Researcher: The target is a polymerase nucleotidyl transferase domain-containing protein from unclassified Chloroflexota, possibly just one domain of it: MKTKWPKKATPQQRAATEELLRRINAKYPGRILSTVLFGSVARGDFTPDSDIDVLVVTEKLDTDLKWDIWGVGSEVSLEFDVLFNLHVYPRALWESLRAKRKTIWRNVEQDGVELTLKPVPA

The starting nanobody is: QVQLQESGGGLVQAGGSLRLSCAASGISISGNLLAWYRQTPGKQRERIAIIFGNGTTRYVDSVKGRFTISRDDAKNTMYLQMNSLIPEDTAVYYCNLRVNGEYQTLKFWGRGTQVTVSS

In silico complex, binder last:
């Protein structure tokens, strides 16, 4: 899976996605296992109104965590004038989708860009 | 069964106005993001207006000041007021509803309504 931000993506798409990552990880440190950009933005074939497809894999997913991730997505969408298409799975479900080679896993594997936050300096 | 039904399209002269409606059934629009898209033949569907669950709106530059998106959650209906229409506004207009699903964003589409602006 690639780790380099796609060159064709806009600065606005990158800034919005990085802000999403920062907020969900700040509120729930250690709960977010993986965050992957995929879809047309990751491929570089998006249109101006394309969604930003983001996979979020959590260790466990309860109602509060799910609601907060969706809430952050909505807030960042408003602030940055983008739309996210969020896919939020607990690890156990994501591992099952991978084992069964479901379409969402194949799309993420084929096009995905693993997203990583730099540690905040002490 | 979730359905979105657009209405209010038709033929209008340039400079005229139309009001589109999108009635939802099978799901509440309250708190959910709604949008209007349009598509001309041979082109990709473009998003032109958004209204968030909190009522905040966004528009693309080509329709700012001319189009107004609104919602009436009690009637489960979204609207698009289209003023100062120009021939370039000719398209099929689609409503779109975005809802938080169990594990992913769910998107629902209407069937579309034709708007034709004659010069």
């Amino acid at each position: 899976m690639k780790t380099k931000w796609p060159k064709k993506a806009t600065p606005q798409q990158r800034a919005a996605t990085e802000e999403l990552l920062r907020r969900i990880n700040a509120k729930y440190p250690g709960r977010i296992l993986s965050t992957v950009l995929f879809g047309s933005v990751a491929r570089g074939d998006f249109t101006p109104d394309s969604d930003i497809d983001v996979l979020v894999v959590t260790e466990k997913l309860d109602t509060d965590l799910k609601w907060d991730i969706w809430g952050v997505g909505s807030e960042v969408s408003l602030e940055f004038d983008v739309l996210f298409n969020l896919h939020v799975y607990p690890r156990a479900l994501w591992e099952s989708l991978r084992a069964k080679r479901k379409t969402i896993w194949r799309n993420v594997e084929q096009d995905g860009v693993e997203l990583t936050l730099k540690p905040v300096p002490a | 069964q979730v359905q979105l039904q657009e209405s209010g399209g038709g033929l209008v002269q340039a400079g005229g106005s139309l009001r589109l409606s999108c009635a939802a059934s099978g799901i509440s629009i309250s708190g959910n993001l709604l949008a209007w898209y349009r598509q001309t033949p041979g082109k990709q569907r473009e998003r032109i207006a958004i209204i968030f669950g909190n009522g905040t709106t966004r528009y693309v530059d080509s329709v700012k000041g001319r189009f107004t998106i609104s919602r009436d959650d009690a009637k489960n209906t979204m609207y698009l007021q289209m003023n100062s229409l120009i021939p370039e506004d000719t398209a099929v207009y689609y409503c779109n509803l975005r809802v938080n699903g169990e594990y992913q964003t769910l998107k629902f589409w209407g069937r579309g309504t034709q708007v034709t602006v004659s010069s």

How does it sit?

Modeller: The structures and binding effects here are all computed by a model, not measured. Numbering runs sequentially along each chain. The binder's CDR3 lies along the target strand from Phe84 to Pro90, hydrogen-bonding to its backbone and reaching the helix that carries Lys66 and Trp70. CDR2 covers target Leu78 and Leu83, while the framework meets the target loop around Asp49.

Researcher: What about a variant with p.Phe52His in CDR2 and p.Arg98Leu, p.Gly101Ile and p.Tyr103Met in CDR3?

Modeller: Phe52 rests on target Ser77 and Leu78. Arg98 forms a salt bridge with target Asp51, touches Leu83 and hydrogen-bonds to Phe84's backbone. Gly101 grazes target Trp70, and Tyr103 pairs backbones with target Val88 while contacting Leu61, Tyr89, Pro90 and Leu93. The variant ranks far lower, with no reliable placement. Losing a charge and aromatic packing together may explain that.

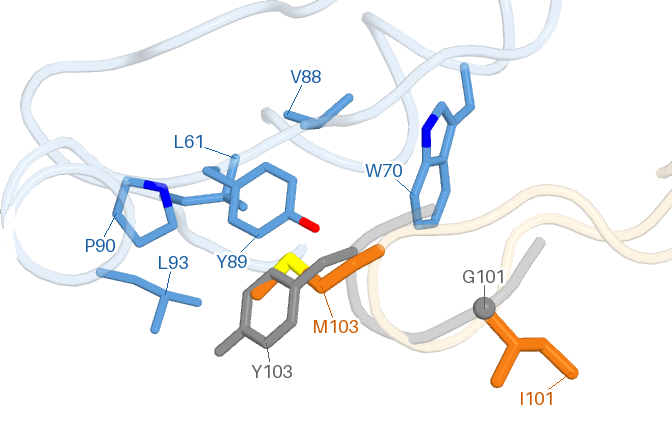
Mutations p.Tyr103Met and p.Gly101Ile near target Trp70, Val88 and Tyr89, with old side chains gray, new ones orange and target residues blue. Throughout, dashed lines are the polar contacts of just the one model drawn; a bond that most other predictions lack is treated as absent in the text.

Researcher: And p.Arg98Glu with p.Thr105Asn?

Modeller: Arg98 pairs with target Asp51, while Thr105, also in CDR3, touches target Trp70 and Asn85 and bonds to Leu86's backbone. The modelled interaction gets much weaker, and the pose is uncertain. Glutamate would plausibly repel Asp51, though Asn105 may contribute.

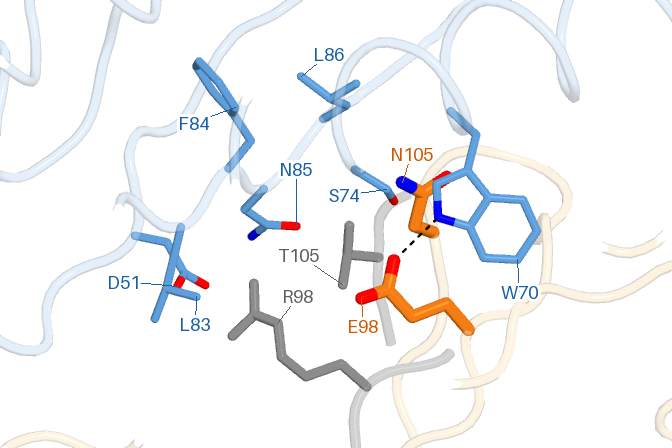
Mutations p.Thr105Asn and p.Arg98Glu with target Asp51, Asn85 and Leu86.

Researcher: How do p.Gly101Ser and p.Lys107Arg fare?

Modeller: Gly101 brushes target Trp70, and Lys107 in CDR3 makes another salt bridge to target Asp51. This variant ranks lower. Ser101 and Arg107 keep those contacts, but binder Gln104 loses its hydrogen bond to target His87, and binder Thr105 leaves Trp70. The loop may be subtly displaced.

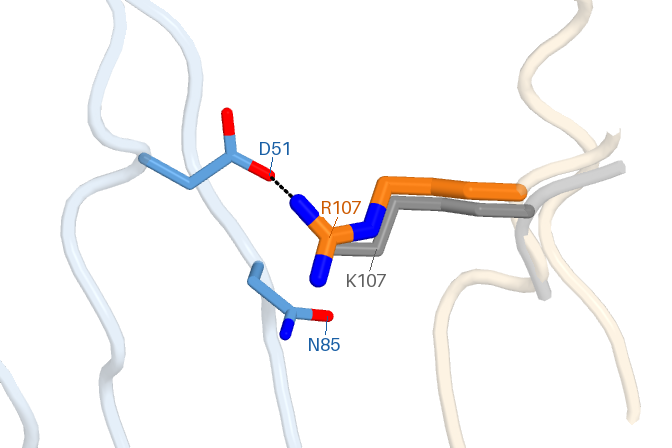
Mutation p.Lys107Arg beside target Asp51 and Asn85.

Researcher: What happens with p.Thr57Ile and p.Gln104Ser?

Modeller: Thr57 in CDR2 has no lasting target contact. Gln104 in CDR3 lies against target His87 and hydrogen-bonds to it. The modelled interaction gets stronger, making this the incumbent, the best design so far and the base for further mutations. Ser104 keeps both contacts and adds a hydrogen bond to target Tyr89, which may help. Ile57 stays off the target, though an indirect effect is possible.

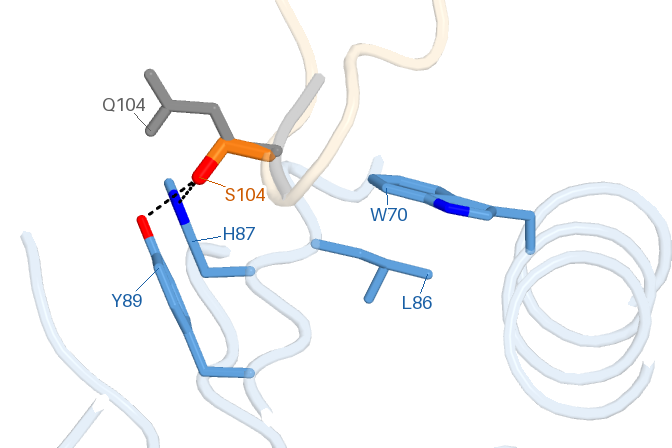
Mutation p.Gln104Ser near target His87 and Tyr89.

Researcher: Take p.Thr56Arg, p.Asn100Tyr, p.Thr105Ile and p.Leu106Ile together.

Modeller: Thr56 in CDR2 touches target Leu78. In CDR3, Asn100 touches target Trp70, Thr105 meets target Trp70, Asn85 and Leu86, and Leu106 makes no consistent contact. The variant ranks higher, and all four carry forward. Tyr100 spans target Trp67 and Trp70, so aromatic packing may contribute. Arg56 stays on Leu78, Ile105 contacts and backbone-bonds to Asn85, and Ile106 remains away. The gain comes despite binder Ser104 losing both hydrogen bonds and binder Tyr103 leaving target Pro90.

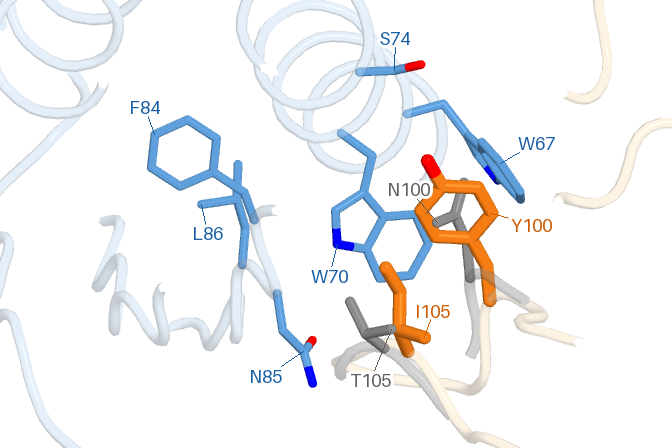
Mutations p.Thr105Ile and p.Asn100Tyr with target Trp67, Trp70 and Asn85.

Researcher: What of p.Ile50Trp and p.Arg58Gln in CDR2?

Modeller: Ile50 sits against target Leu83, and Arg58 lies on target Leu78, hydrogen-bonding to its backbone. The variant ranks below the incumbent. Both replacements only skim target Leu78 and Asp81, suggesting that the bulky indole and shorter glutamine fit this patch less closely.

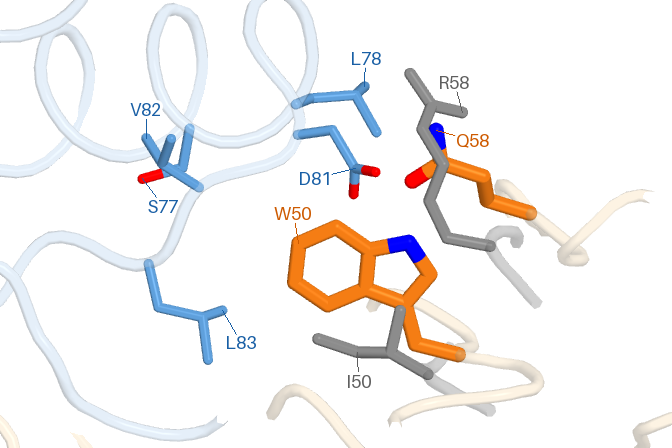
Mutations p.Arg58Gln and p.Ile50Trp around target Leu78, Asp81 and Leu83.

Researcher: And p.Phe52Leu with p.Ser104Pro?

Modeller: Phe52 covers target Leu78, and Ser104 touches target His87. The modelled interaction becomes far weaker, and the binder shifts. Leu52 meets target Ser74, Pro104 loses its contact, and binder Arg98 no longer bonds to target Phe84. New polar contacts, including binder Arg56 with target Glu75, do not compensate. Proline might distort the stretch lying along the target strand, though the lost phenyl ring could matter too.

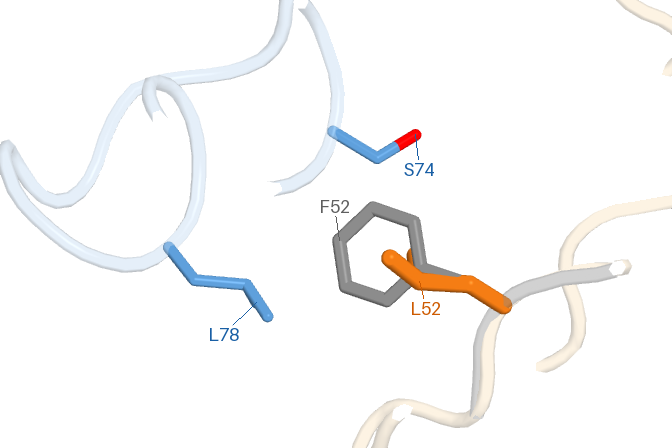
Mutation p.Phe52Leu near target Ser74 and Leu78, with the two designs superimposed.

Researcher: Consider p.Asn54Arg, p.Arg56Met, p.Tyr100Glu and p.Tyr103Lys.

Modeller: Asn54 in CDR2 has no regular contact, and Arg56 touches target Leu78. Tyr100 lies on the target's two tryptophans, while Tyr103 pairs with target Val88 and rests on Tyr89 and Leu93. The ranking drops sharply, and no dependable pose emerges. Charged side chains probably suit those largely hydrophobic surfaces less than the tyrosines do.

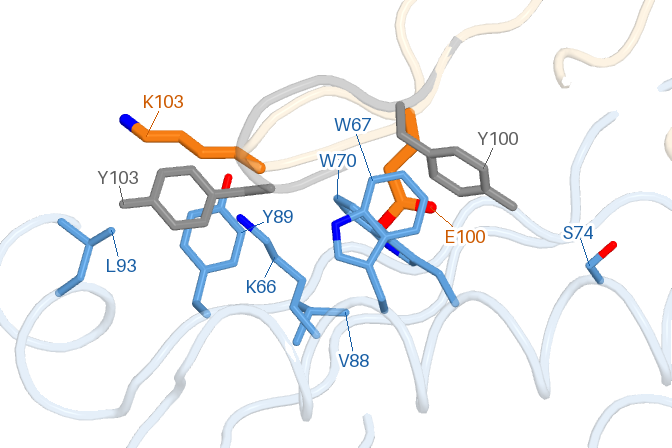
Mutations p.Tyr103Lys and p.Tyr100Glu overlaid on the incumbent's pose near target Trp67, Trp70 and Tyr89.

Researcher: What do p.Arg56Thr and p.Glu102Ile do?

Modeller: Arg56 touches target Leu78, and Glu102 in CDR3 bonds through its backbone to target Lys66. The variant ranks about level, so the incumbent stays. Both contacts persist. A backbone bond needs no particular side chain, which may explain the tolerance at 102.

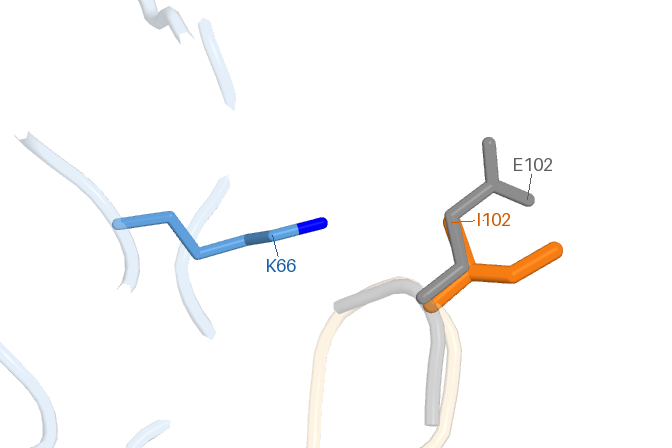
Mutation p.Glu102Ile beside target Lys66.

Researcher: How about p.Asn54Asp with p.Tyr100Asn?

Modeller: Asn54 is clear of the target, whereas Tyr100 contacts target Trp67 and Trp70. The modelled interaction weakens. Asp54 remains clear and Asn100 still reaches both tryptophans, so the contacts alone don't explain it. A small amide may cover them less well than a ring.

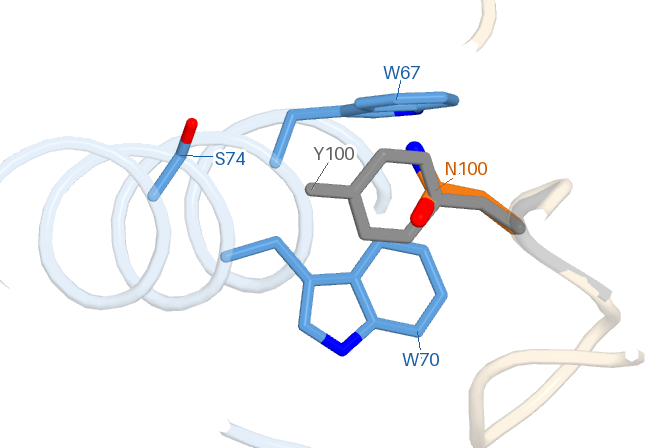
Mutation p.Tyr100Asn near target Trp67 and Trp70.

Researcher: And p.Tyr100Leu, p.Glu102Asp, p.Tyr103Leu and p.Lys107Asn?

Modeller: In order, the old residues engage the target's tryptophans, Lys66, the Val88–Tyr89–Leu93 patch and Asp51. This variant ranks much lower and cannot be placed with confidence. Leucine may be a poor stand-in for the rings, but a salt-bridging lysine disappears too.

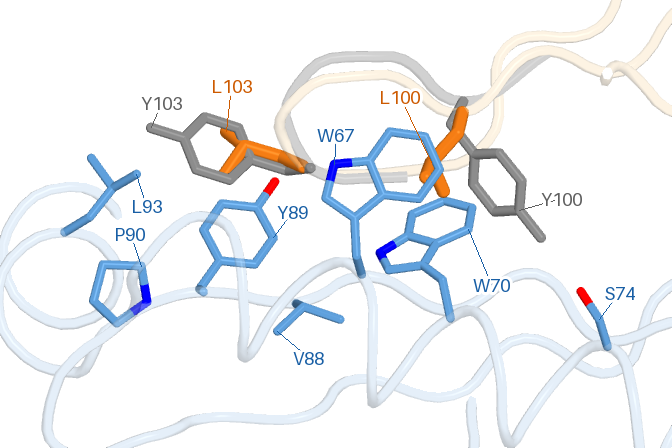
Mutations p.Tyr103Leu and p.Tyr100Leu with target Trp67, Trp70, Tyr89 and Leu93.

Researcher: What follows from p.Arg98Lys and p.Tyr103Gly?

Modeller: Arg98 links target Asp51, Leu83 and Phe84, and Tyr103 meets target Val88, Tyr89 and Leu93. The modelled interaction is far weaker, with no trustworthy pose. Lysine keeps the charge but lacks arginine's spread of hydrogen-bond donors, while glycine removes the ring and adds flexibility. Either could be responsible.

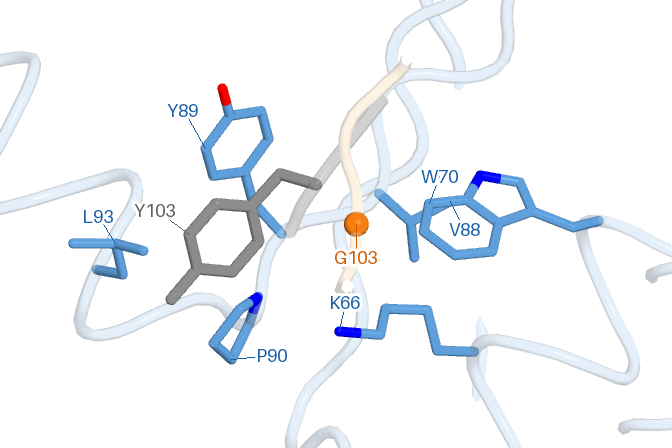
Mutation p.Tyr103Gly overlaid on the incumbent's pose near target Val88, Tyr89 and Leu93.

Researcher: Take p.Phe52Leu, p.Arg98Ser, p.Tyr100Asp and p.Ser104Phe.

Modeller: These positions contact target Leu78, the Asp51 site, the tryptophans and His87, respectively. The variant falls far lower in rank, and its placement is unresolved. Several contacts are probably compromised at once, so this says little about Phe104 itself.

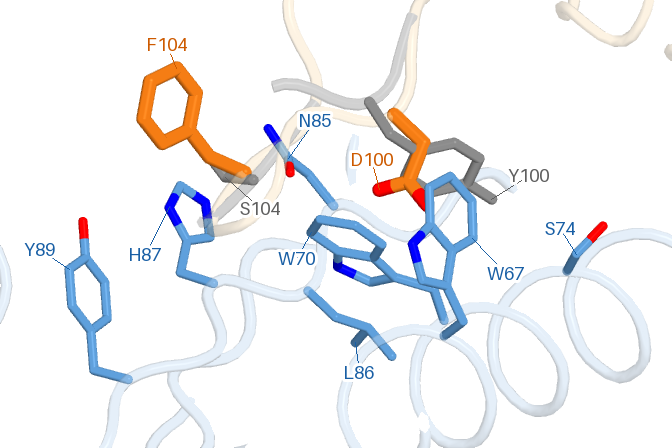
Mutations p.Tyr100Asp and p.Ser104Phe overlaid on the incumbent's pose near target Trp67, Trp70 and His87.

Researcher: What about p.Arg56Phe and p.Gly101Met?

Modeller: Arg56 lies against target Leu78, and Gly101 just reaches target Trp70. The modelled interaction gets weaker. Both contacts remain, and binder Tyr100 even gains a hydrogen bond to target Ser74, leaving the drop unexplained. Both pose-retaining variants that replace Gly101 rank lower, so the loop may prefer glycine, though each has a second mutation.

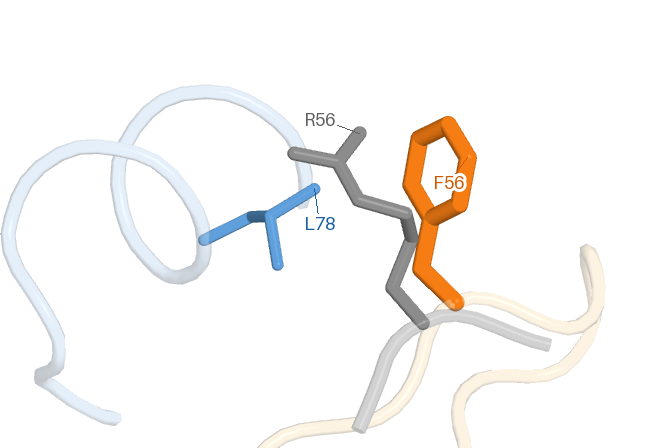
Mutation p.Arg56Phe beside target Leu78.

Researcher: And p.Asn54Asp with p.Ser104Tyr?

Modeller: Asn54 makes no stable contact, and Ser104 touches target His87. This variant ranks higher and becomes the incumbent. Tyr104 lies against His87, plausibly offering more surface than serine, and binder Arg56 gains a salt bridge to target Glu75. Asp54 stays off the target and also appears in a lower-ranked variant, so Tyr104 is the likelier contributor, though it is not isolated.

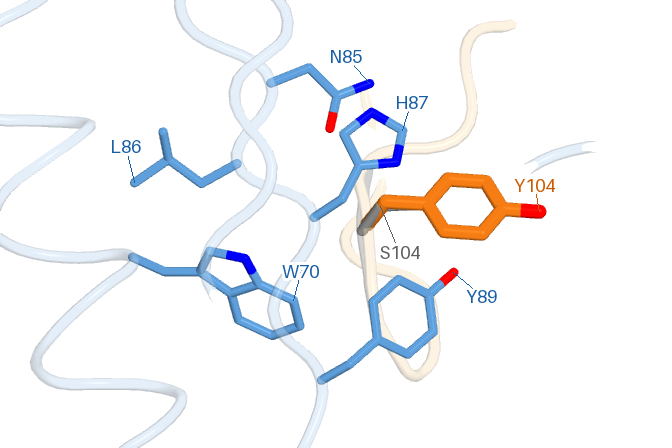
Mutation p.Ser104Tyr near target His87 and Tyr89.

Researcher: How do p.Arg58Leu and p.Glu102Ile compare?

Modeller: Arg58 rests on target Leu78, and Glu102's backbone bonds to target Lys66. The modelled interaction gets much weaker. Both contacts survive, but binder Ile50 loses target Leu83. Since Ile102 appears in the variant that ranks level, suspicion falls on Leu58. Arginine's length or charge may help seat CDR2.

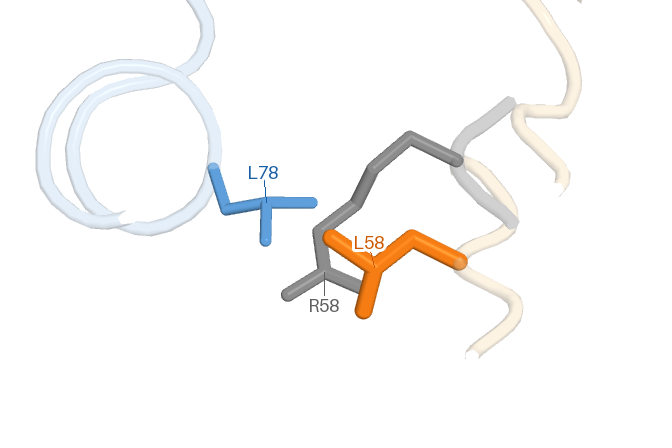
Mutation p.Arg58Leu beside target Leu78.

Researcher: What about p.Tyr104Trp and p.Ile105Arg?

Modeller: Tyr104 contacts target His87, while Ile105 touches target Asn85 and bonds to it through the backbone. The variant ranks far lower, without a credible pose. Two larger side chains, one charged, may crowd the contact with the target strand.

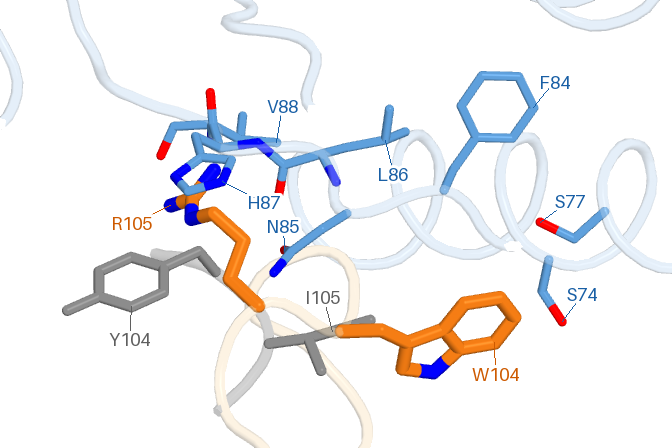
Mutations p.Tyr104Trp and p.Ile105Arg overlaid on the incumbent's pose near target Asn85 and His87.

Researcher: Which design is best overall?

Modeller: The incumbent, which ranks far above the start and has a confidently predicted interface. It carries p.Asn54Asp, p.Thr56Arg, p.Thr57Ile, p.Asn100Tyr, p.Gln104Tyr, p.Thr105Ile and p.Leu106Ile: QVQLQESGGGLVQAGGSLRLSCAASGISISGNLLAWYRQTPGKQRERIAIIFGDGRIRYVDSVKGRFTISRDDAKNTMYLQMNSLIPEDTAVYYCNLRVYGEYYIIKFWGRGTQVTVSS

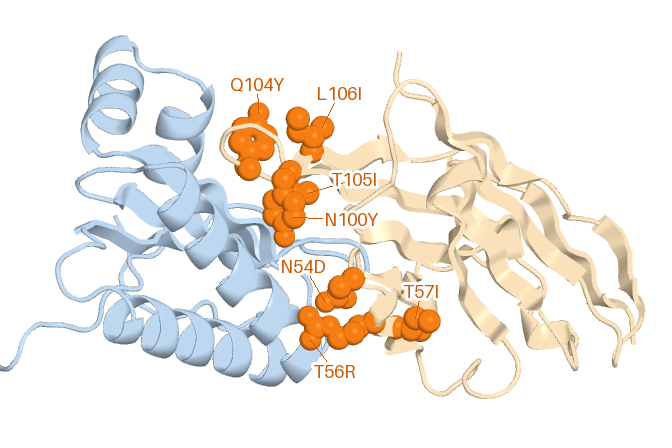
The final complex, with the target pale blue, the binder pale orange and side chains differing from the start as orange spheres.

Researcher: What does this target want from a binder?

Modeller: The predictions favor a CDR3 that hydrogen-bonds along the target strand, with binder tyrosines at 100 against target Trp67 and Trp70, at 103 against Tyr89 and Leu93, and at 104 against His87. Binder Ile105 fits beside target Asn85.

They also favor positive charge facing the target's acids: binder Arg98 and Lys107 at Asp51, Arg56 at Glu75, and framework Arg45 and Arg47 at Asp49 and Asp81. Binder Ile50 covers target Leu83, while Phe52 and Arg58 rest on Leu78. Binder position 102 looks more forgiving.

Because mutations come in groups, each preference is an inference. Replacing binder Arg98 or Tyr103 looks riskiest, as every such variant loses a reliable pose. The predictions also discourage replacing Phe52, Arg58, Tyr100 or Gly101, putting proline at 104, and combining Trp104 with Arg105.